# Editing a minibinder against a STAS-like domain

An arginine stood on a helix at one end of the site, offering its positive charge to an acidic loop of the binder. It belonged to our target, a STAS-like domain-containing protein from Methanomicrobiales, and facing it was a minibinder of 81 residues. Every structure and binding outcome here came from computation, and none was measured.

The target sequence: MNASPETGSTVIEVARVIGPRCVEEEDGRRLMALIRPVLLAGKEVELDFAGVESISVPFLAEAVGRLLEVVPLEEILRRLVVNHMTVRDVQALRYTLEHAGGARDDRDTPPPGYG

The starting binder: MSAQERLKILEKEIEELIPELRKYGPGAPARQMGSLLNLVRELIASDDPDKEELAQFLEDVYGFLRPYAEKFIAEAKAAMQ

This is the structural model for those sequences.
């Protein structure tokens, strides 16, 4: 885990610290344990998924979704960066955050003209 | 408008927003948009059969993040006064 010299940001190379398969809840908890203290200190963290071959929703739920229990969503959006995910992996991450955050907008997205 | 045309518009919007964010340092908002820009560019270059769905998804992600980026800029400008 290396900090960026420009901002004091922490970069977590996920494939190095977890491995190429990010699929188990236990691995998610291990990653969350690295993320949480940096965010609680009010600092930025980047998750670099280069070299990760598979990512599961259960892993993401433990690694990132449970952060909403202790860090407001706005602060996560301001300080947590993810890189080198595929678009489909980002879809899984958004699903995780919506379900972890008690998503009121988990209803259908009705078009403006439905009335 | 095609998914490809919408993605090109989105690419340009993000490219223009990043310098505004970077005026206030290389913080996470600019890097978040940089990460999104990379995804948009990858999809532009892709032949994925679900390109329309994925383009809509990236537009939605941008629409979700943009207000937070704008709030960051506004707060940073106020702090400079």
């Amino acid at each position: 885990m290396n900090a960026s010299p420009e901002t004091g940001s922490t970069v977590i190379e996920v494939a190095r610290v977890i491995g190429p398969r990010c699929v188990e809840e236990e691995d998610g908890r291990r990653l969350m344990a690295l993320i949480r203290p940096v965010l609680l200190a009010g600092k930025e963290v980047e998750l670099d998924f280069a070299g990760v071959e598979s990512i599961s929703v259960p892993f993401l739920a433990e690694a990132v979704g449970r952060l909403l229990e202790v860090v407001p969503l706005e602060e996560i959006l301001r300080r947590l960066v993810v890189n080198h995910m595929t678009v489909r992996d980002v879809q899984a991450l958004r699903y995780t955050l919506e379900h972890a955050g008690g998503a009121r907008d988990d209803r259908d997205t009705p078009p403006p003209g439905y009335g | 408008m095609s998914a490809q045309e919408r993605l090109k518009i989105l690419e340009k919007e993000i490219e223009e927003l990043i310098p505004e964010l970077r005026k206030y340092g290389p913080g996470a908002p600019a890097r978040q948009m940089g990460s999104l820009l990379n995804l948009v560019r990858e999809l532009i270059a892709s032949d994925d059969p679900d390109k329309e769905e994925l383009a809509q998804f990236l537009e939605d992600v941008y629409g979700f993040l943009r207000p937070y980026a704008e709030k960051f800029i506004a707060e940073a400008k106020a702090a400079m006064q």

The binder's second helix ran from the target's Glu44 loop along a strand containing Val81, while its third helix lay across the target's helices. Each variant was made from the best design so far and compared with it.

## Asp48Gln and Tyr68Lys

We began at that arginine, the target's Arg88, which formed a salt bridge with Asp48 in a binder loop. Tyr68, on the binder's third helix, rested against target Glu74 and Leu77. Replacing both was predicted to be harmful. Neither new residue kept a steady contact, so the cost could have come from the lost charge pair, the lost aromatic packing or both.

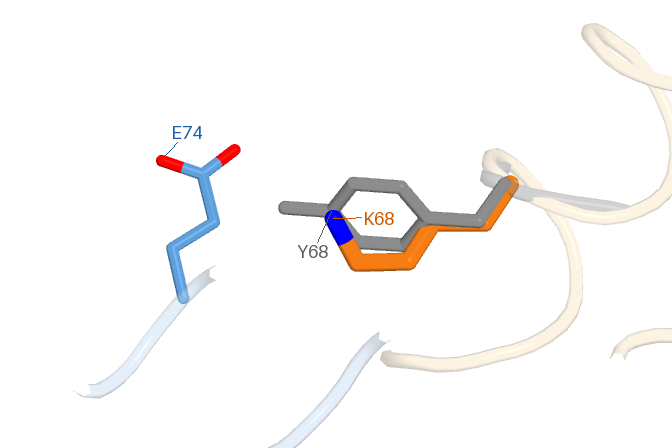
Tyr68Lys near target Glu74, with the old side chain in gray, the new one in orange and the target in blue. Each close-up shows one of several predicted models, with close polar atoms joined by dashes; some don't hold up in repeat predictions, and the text doesn't count them.

## Arg31Phe and Asp50Tyr

Arg31, on the binder's second helix, paired with target Glu44 and Glu46 and leaned on Val81, while the binder's loop residue Asp50 paired with target Arg88. With aromatic rings at both positions, the variant was expected to be a far weaker binder. It could not be placed reliably on the target, and the effects of the two edits could not be separated.

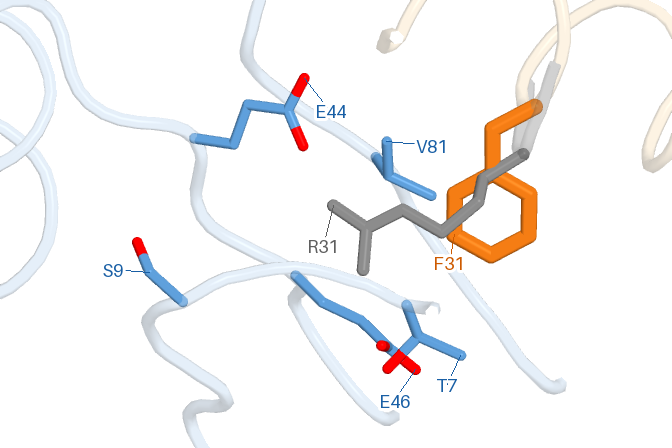
Arg31Phe beside target Glu44, Glu46 and Val81.

## Ala28Tyr and Leu39Tyr

Next, tyrosines went into the second helix. Ala28 had nestled against target Glu44 and Arg79, its backbone hydrogen-bonded to Glu44, and Leu39 had touched target Val87 and Val90. The pair was predicted to be harmless, but brought no gain and was set aside. Tyr28 kept the backbone bond and lost Arg79, while Tyr39 kept both valines and bonded to the backbone of target Val82. Gains and losses may have cancelled.

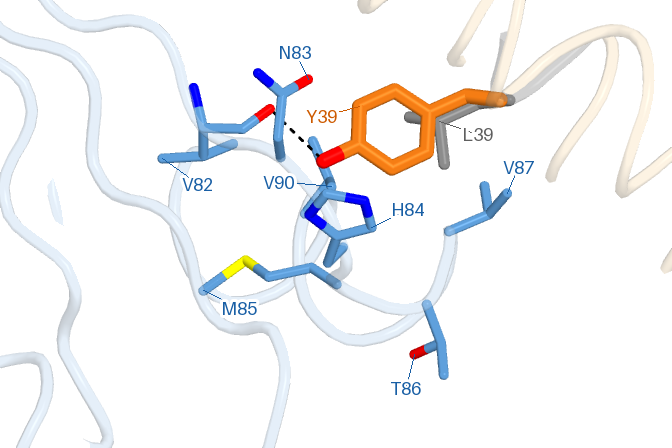
Leu39Tyr among target Val82, Val87 and Val90.

## Leu17Ile and Gln32Phe

Leu17, in the binder's first helix, had no steady contact with the target. Gln32, in the second, hydrogen-bonded to the backbone of target Leu77 and Leu80. These edits were expected to help, and both were carried forward in the best design so far.

Ile17 still made no steady contact, and Phe32 only grazed target Val81. Elsewhere, though, the binder's Gly27 gained a backbone hydrogen bond to Glu44, its Pro29 met Arg78, and its Asp60 paired with Arg94. Perhaps the binder settled more closely, but neither edit could take the credit alone.

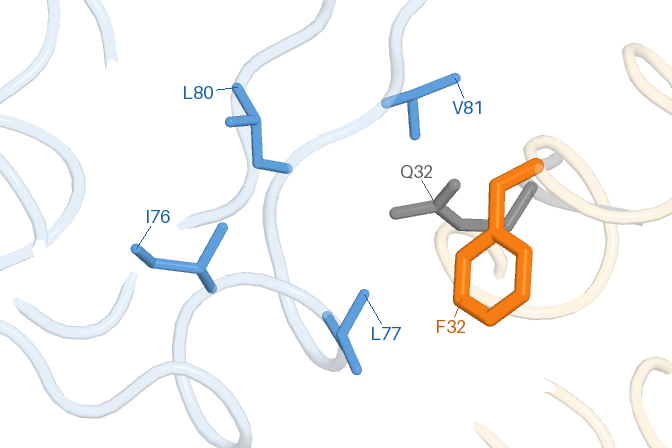
Gln32Phe near target Leu77, Leu80 and Val81.

## Phe64Asn and Phe72Val

On the third helix, Phe64 touched target Leu73, and Phe72 lay over target Glu74, Leu77 and Arg78. Removing both rings was predicted to be very harmful. No dependable model of the complex emerged. A loss of nonpolar surface was a plausible cause, although this variant could not tell us which ring mattered more.

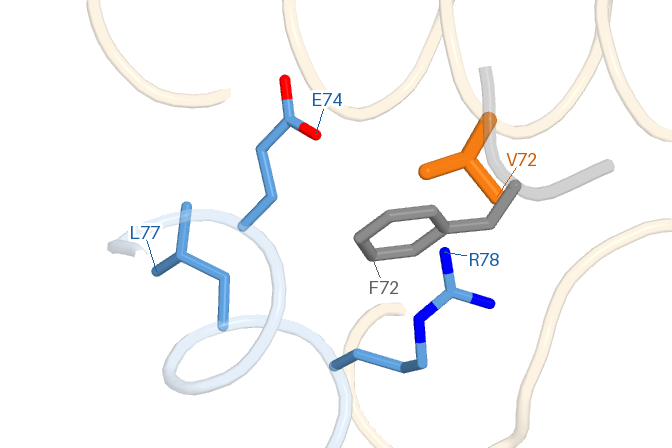
Phe72Val with target Glu74, Leu77 and Arg78.

## Asp50Glu

This edit lengthened the binder's Asp50, a partner of target Arg88, by one carbon. It was expected to make little difference and was not kept. Glutamate formed the same salt bridge, presumably because the loop and the flexible arginine could absorb the extra length.

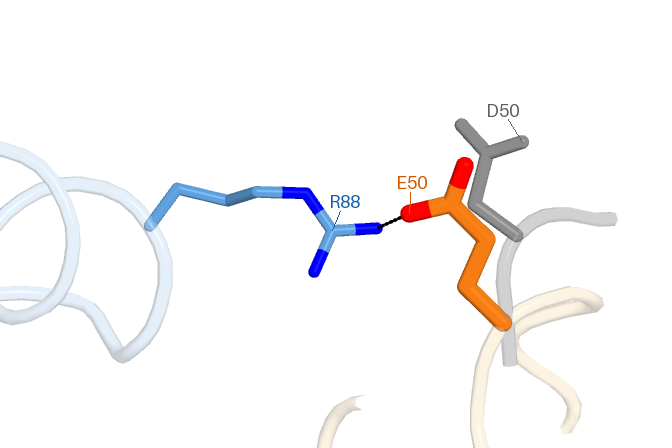
Asp50Glu facing target Arg88.

## Glu59Phe

Glu59 sat on the binder's third helix without a steady partner on the target. Phenylalanine there was predicted to be neutral, so the glutamate stayed. The ring found no partner either. The salt bridge from binder Asp60 to target Arg94 disappeared, suggesting that it had contributed little.

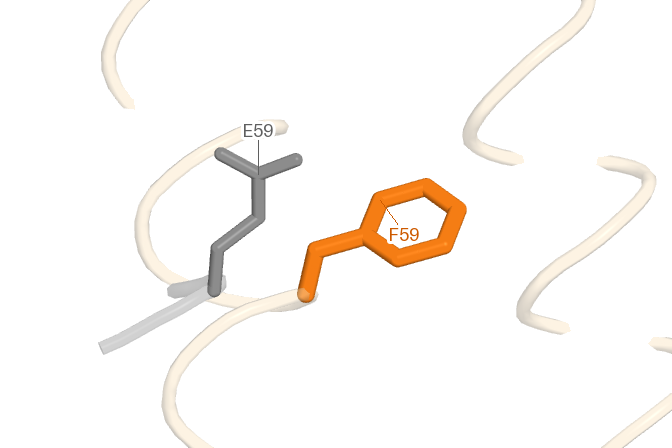
Glu59Phe, with no target residue near enough to be drawn.

## Ala28His and Leu39Phe

Back on the second helix, Ala28 still held target Glu44 through its backbone and touched Arg79, while Leu39 now lay against target Thr86 and Val87. This pair of edits was expected to hurt badly, and it left the binder's placement uncertain. Bulk alone was a poor explanation, because tyrosines had been tolerated at both positions. The particular ring chemistry may have mattered, or the edits adopted since then may have left less room.

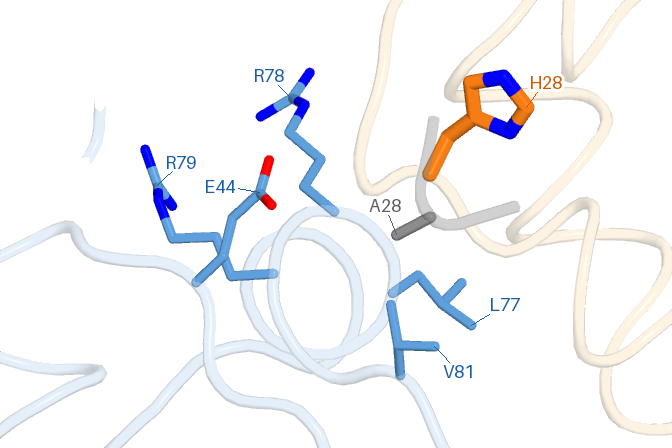
Ala28His near target Glu44, Arg78 and Arg79.

## Gly27Leu and Ala28Val

At the start of the second helix, Gly27 and Ala28 both made backbone hydrogen bonds to target Glu44. Giving them branched side chains produced what was expected to be a weaker binder. Neither position held a steady contact afterward, and binder Phe72 slipped off target Leu77. One or both side chains probably kept the helix end from approaching the glutamate.

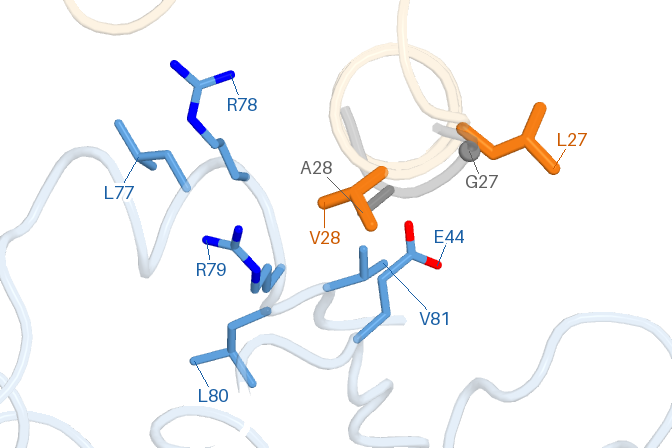
Gly27Leu and Ala28Val near target Glu44, Arg79 and Val81.

## Gly27Pro

Here the binder's Gly27 changed alone, to a residue without the backbone hydrogen that glycine had offered target Glu44. The edit was predicted to be very helpful, and it joined Ile17 and Phe32 in the best design so far.

Pro27 pressed against Glu44 in place of the hydrogen bond. Farther away, binder Glu53 and Phe57 engaged target Arg88, and binder Val61 reached target Val90. In exchange, Asp48 let go of Arg88, and Phe57 left target Val90 and Arg94. Proline fits well in the first turn of a helix, so it may have steadied this end in a shape that suited the target.

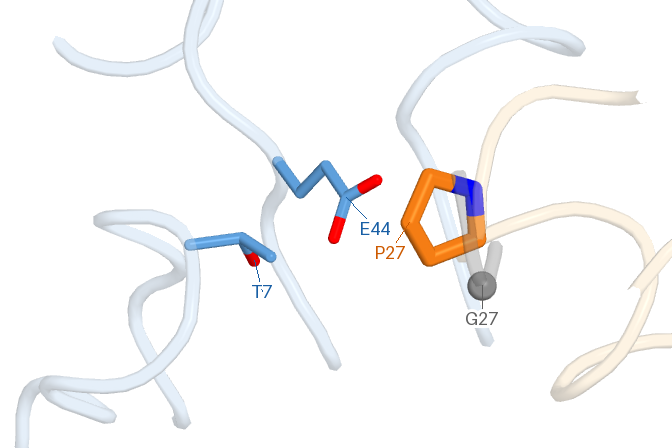
Gly27Pro beside target Thr7 and Glu44.

## Phe32Tyr

By now the binder's Phe32 rested on target Val81 and Val82. Adding a hydroxyl to its ring was expected to hurt. Tyr32 hydrogen-bonded to the backbone of target Leu77, but the binder shifted, parting its Pro29 from Arg78, its Leu39 from Val90 and its Glu53 from Arg88. Some earlier contacts returned, yet satisfying the hydroxyl seemed to cost more than it gave.

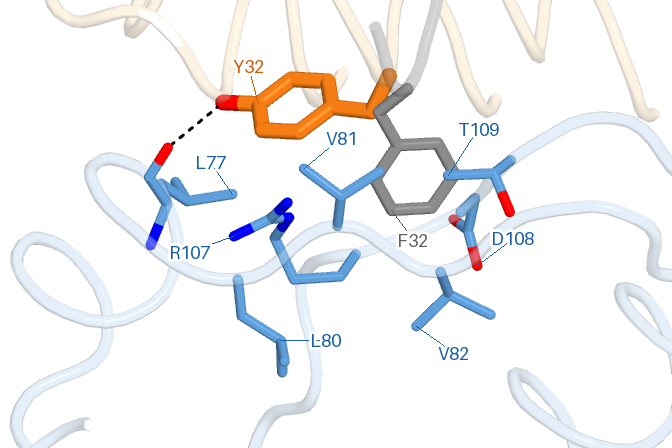
Phe32Tyr among target Leu77, Leu80, Val81 and Val82.

## Leu58Tyr

Leu58, on the third helix, sat against target Val87. With tyrosine in its place, the design was expected to be a much weaker binder. The ring still touched Val87, but binder Ser35 lost its hydrogen bonds to target Asn83 and the Val82 backbone, and binder Phe32 moved from Val81 to Val90. The larger residue likely pried the second helix away from the target's strand.

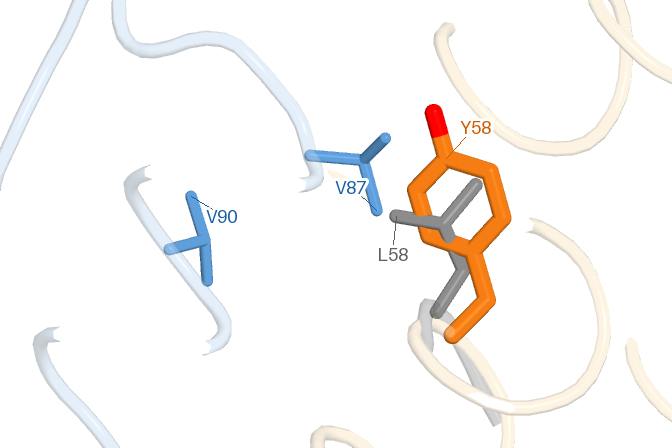
Leu58Tyr next to target Val87 and Val90.

## Arg31Ala

What happened when the binder's Arg31, bridging to target Glu44 and Glu46, was trimmed to alanine? The edit was predicted to be harmless, though it was not adopted. Ala31 still touched target Val81, while the salt bridges vanished, as did the bond from binder Ser35 to target Asn83. Exposed charge pairs often add little because water competes for them. In hindsight, the trouble with Arg31Phe and Asp50Tyr probably went beyond losing this arginine.

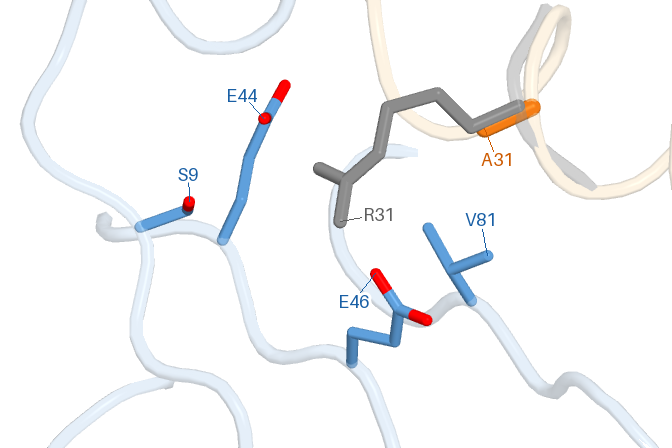
Arg31Ala with target Glu44, Glu46 and Val81.

## Asp60Glu

Asp60, on the binder's third helix, only brushed target Gln91 and Arg94. The longer acid was expected neither to help nor to hurt, and was left behind. It did reach Gln91 with a hydrogen bond, but that may simply have replaced a bond to water.

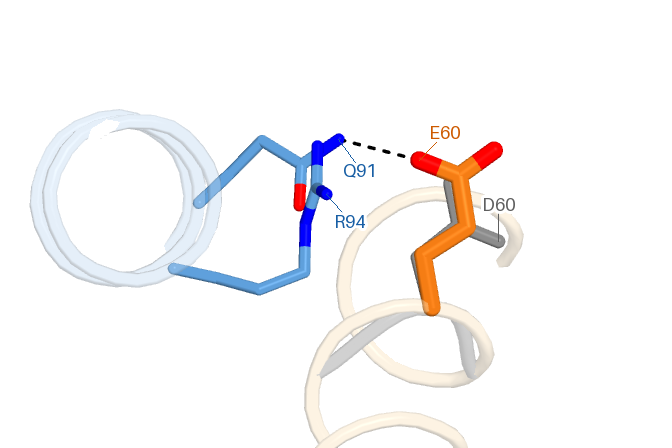
Asp60Glu near target Gln91 and Arg94.

## Glu53Met and Phe72Val

On the same helix, Glu53 formed a salt bridge with target Arg88, and Phe72 covered target Glu74, Leu77 and Arg78. Together the edits were predicted to be harmless, and the best design so far stood. Met53 hardly reached Arg88, Val72 kept only Arg78, and binder Leu65 took up contact with Leu77. This pointed toward Phe64Asn as the costlier edit in the earlier pair, though the binder had since gained Pro27.

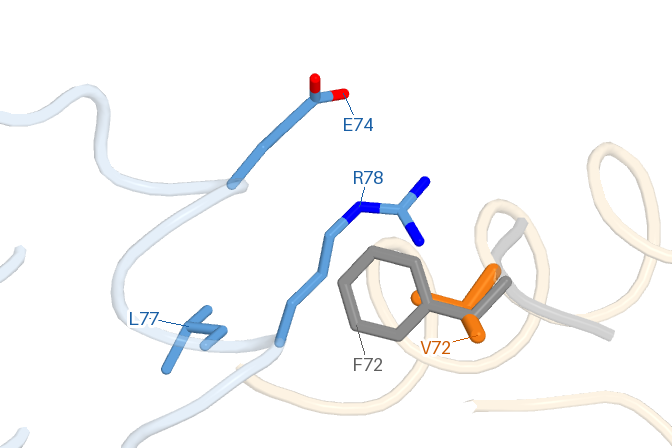
Phe72Val opposite target Glu74, Leu77 and Arg78.

## Leu54Lys and Phe57Ile

The binder's Leu54 and Phe57, also on the third helix, both lay against target Val87 and Arg88, with Phe57 reaching Gln91 too. The variant was expected to bind about as well as before and was not retained. Lys54 brought a positive charge close to Arg88, and Ile57 lost touch with that arginine. Both still covered Val87, which may have been what counted.

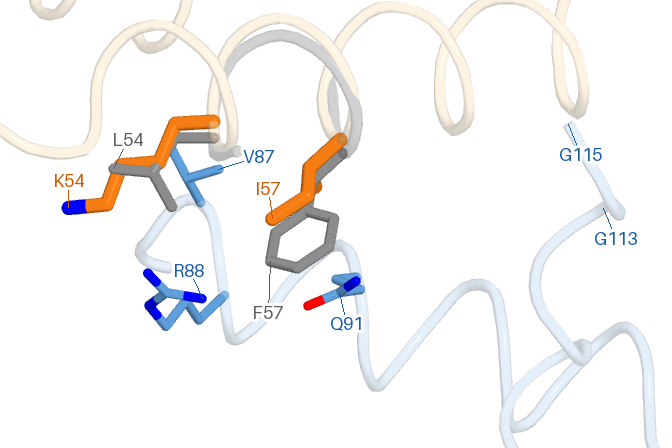
Leu54Lys and Phe57Ile around target Val87, Arg88 and Gln91.

## Asp60Trp

The binder's Asp60, in glancing contact with target Gln91 and Arg94, next became tryptophan. This was predicted to be very harmful. The ring lay against Arg94, but the binder moved, and its Phe32, Leu39 and Glu53 came away from target Val81, Val90 and Arg88, respectively. Since glutamate had been tolerated, making room for the large ring was the likely problem.

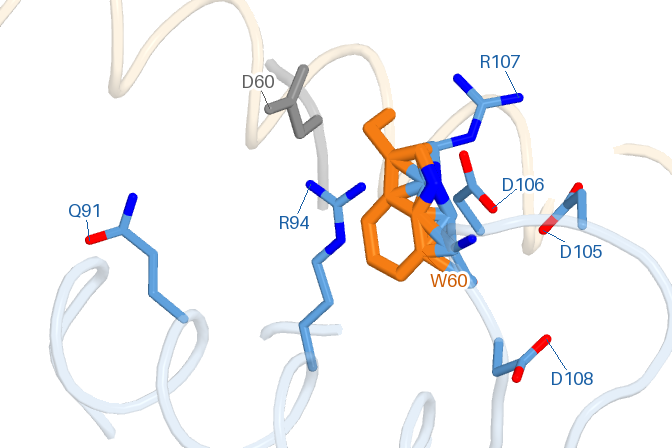
Asp60Trp near target Gln91, Arg94 and Arg107.

## Glu53Met

This time the binder's Glu53, paired with target Arg88, was replaced by itself. The edit was expected to have little effect and was not kept. Met53 merely skimmed target Arg88 and Pro112, again suggesting that this salt bridge was dispensable, perhaps because binder Asp50 also served Arg88.

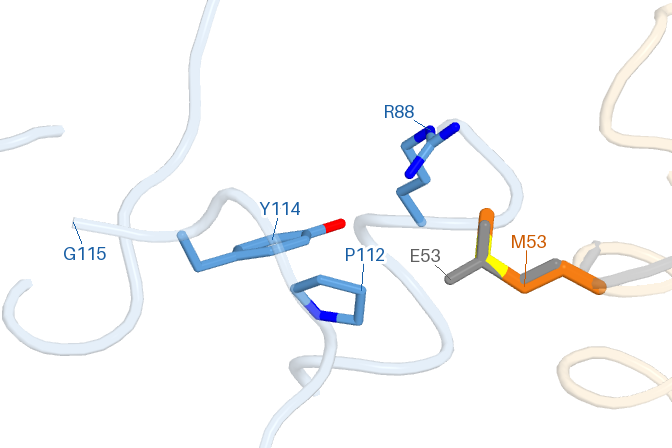
Glu53Met near target Arg88 and Pro112.

## Leu17Ile, Gly27Pro and Gln32Phe together

The best design overall carried these three edits. It was expected to be a far stronger binder than the starting design, and its interface was modelled with confidence.

Its sequence: MSAQERLKILEKEIEEIIPELRKYGPPAPARFMGSLLNLVRELIASDDPDKEELAQFLEDVYGFLRPYAEKFIAEAKAAMQ

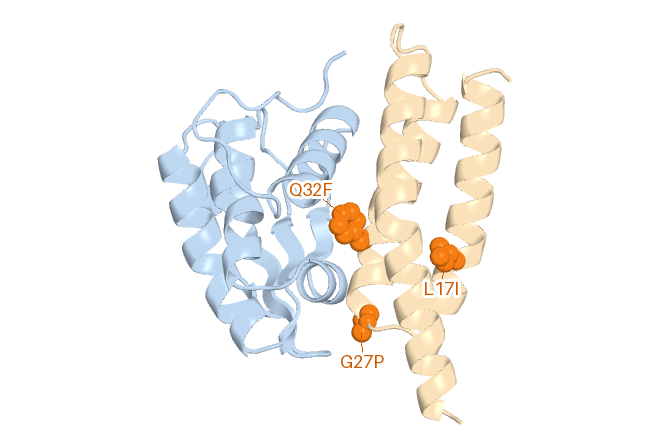
The whole complex, with the target in pale blue, the binder in pale orange and the side chains from Leu17Ile, Gly27Pro and Gln32Phe as orange spheres.

So what did this target want? At its Glu44 loop, the predictions favored a binder helix beginning with proline at 27, followed by an alanine at 28 whose backbone could reach the glutamate. Along its strand, they favored phenylalanine over tyrosine at binder position 32, with Ser35 close enough to bond to the target's backbone.

Over target Val87 and Val90, they favored nonpolar cover from binder positions 39, 54, 57, 58 and 61. Positions 54 and 57 allowed some variety, whereas 58 strongly preferred leucine to tyrosine. Around target Leu73 and Leu77, the binder's Phe64 and Tyr68 looked worth keeping, although that evidence came only from paired edits.

Charge was more negotiable. Either acid served at binder position 50, opposite Arg88, and the salt bridges of binder Arg31 or Glu53 could be spared. The predictions argued against tryptophan at 60, against branched side chains at 27 and 28 together, and more broadly against any new contact bought by pushing the rest of the binder out of place.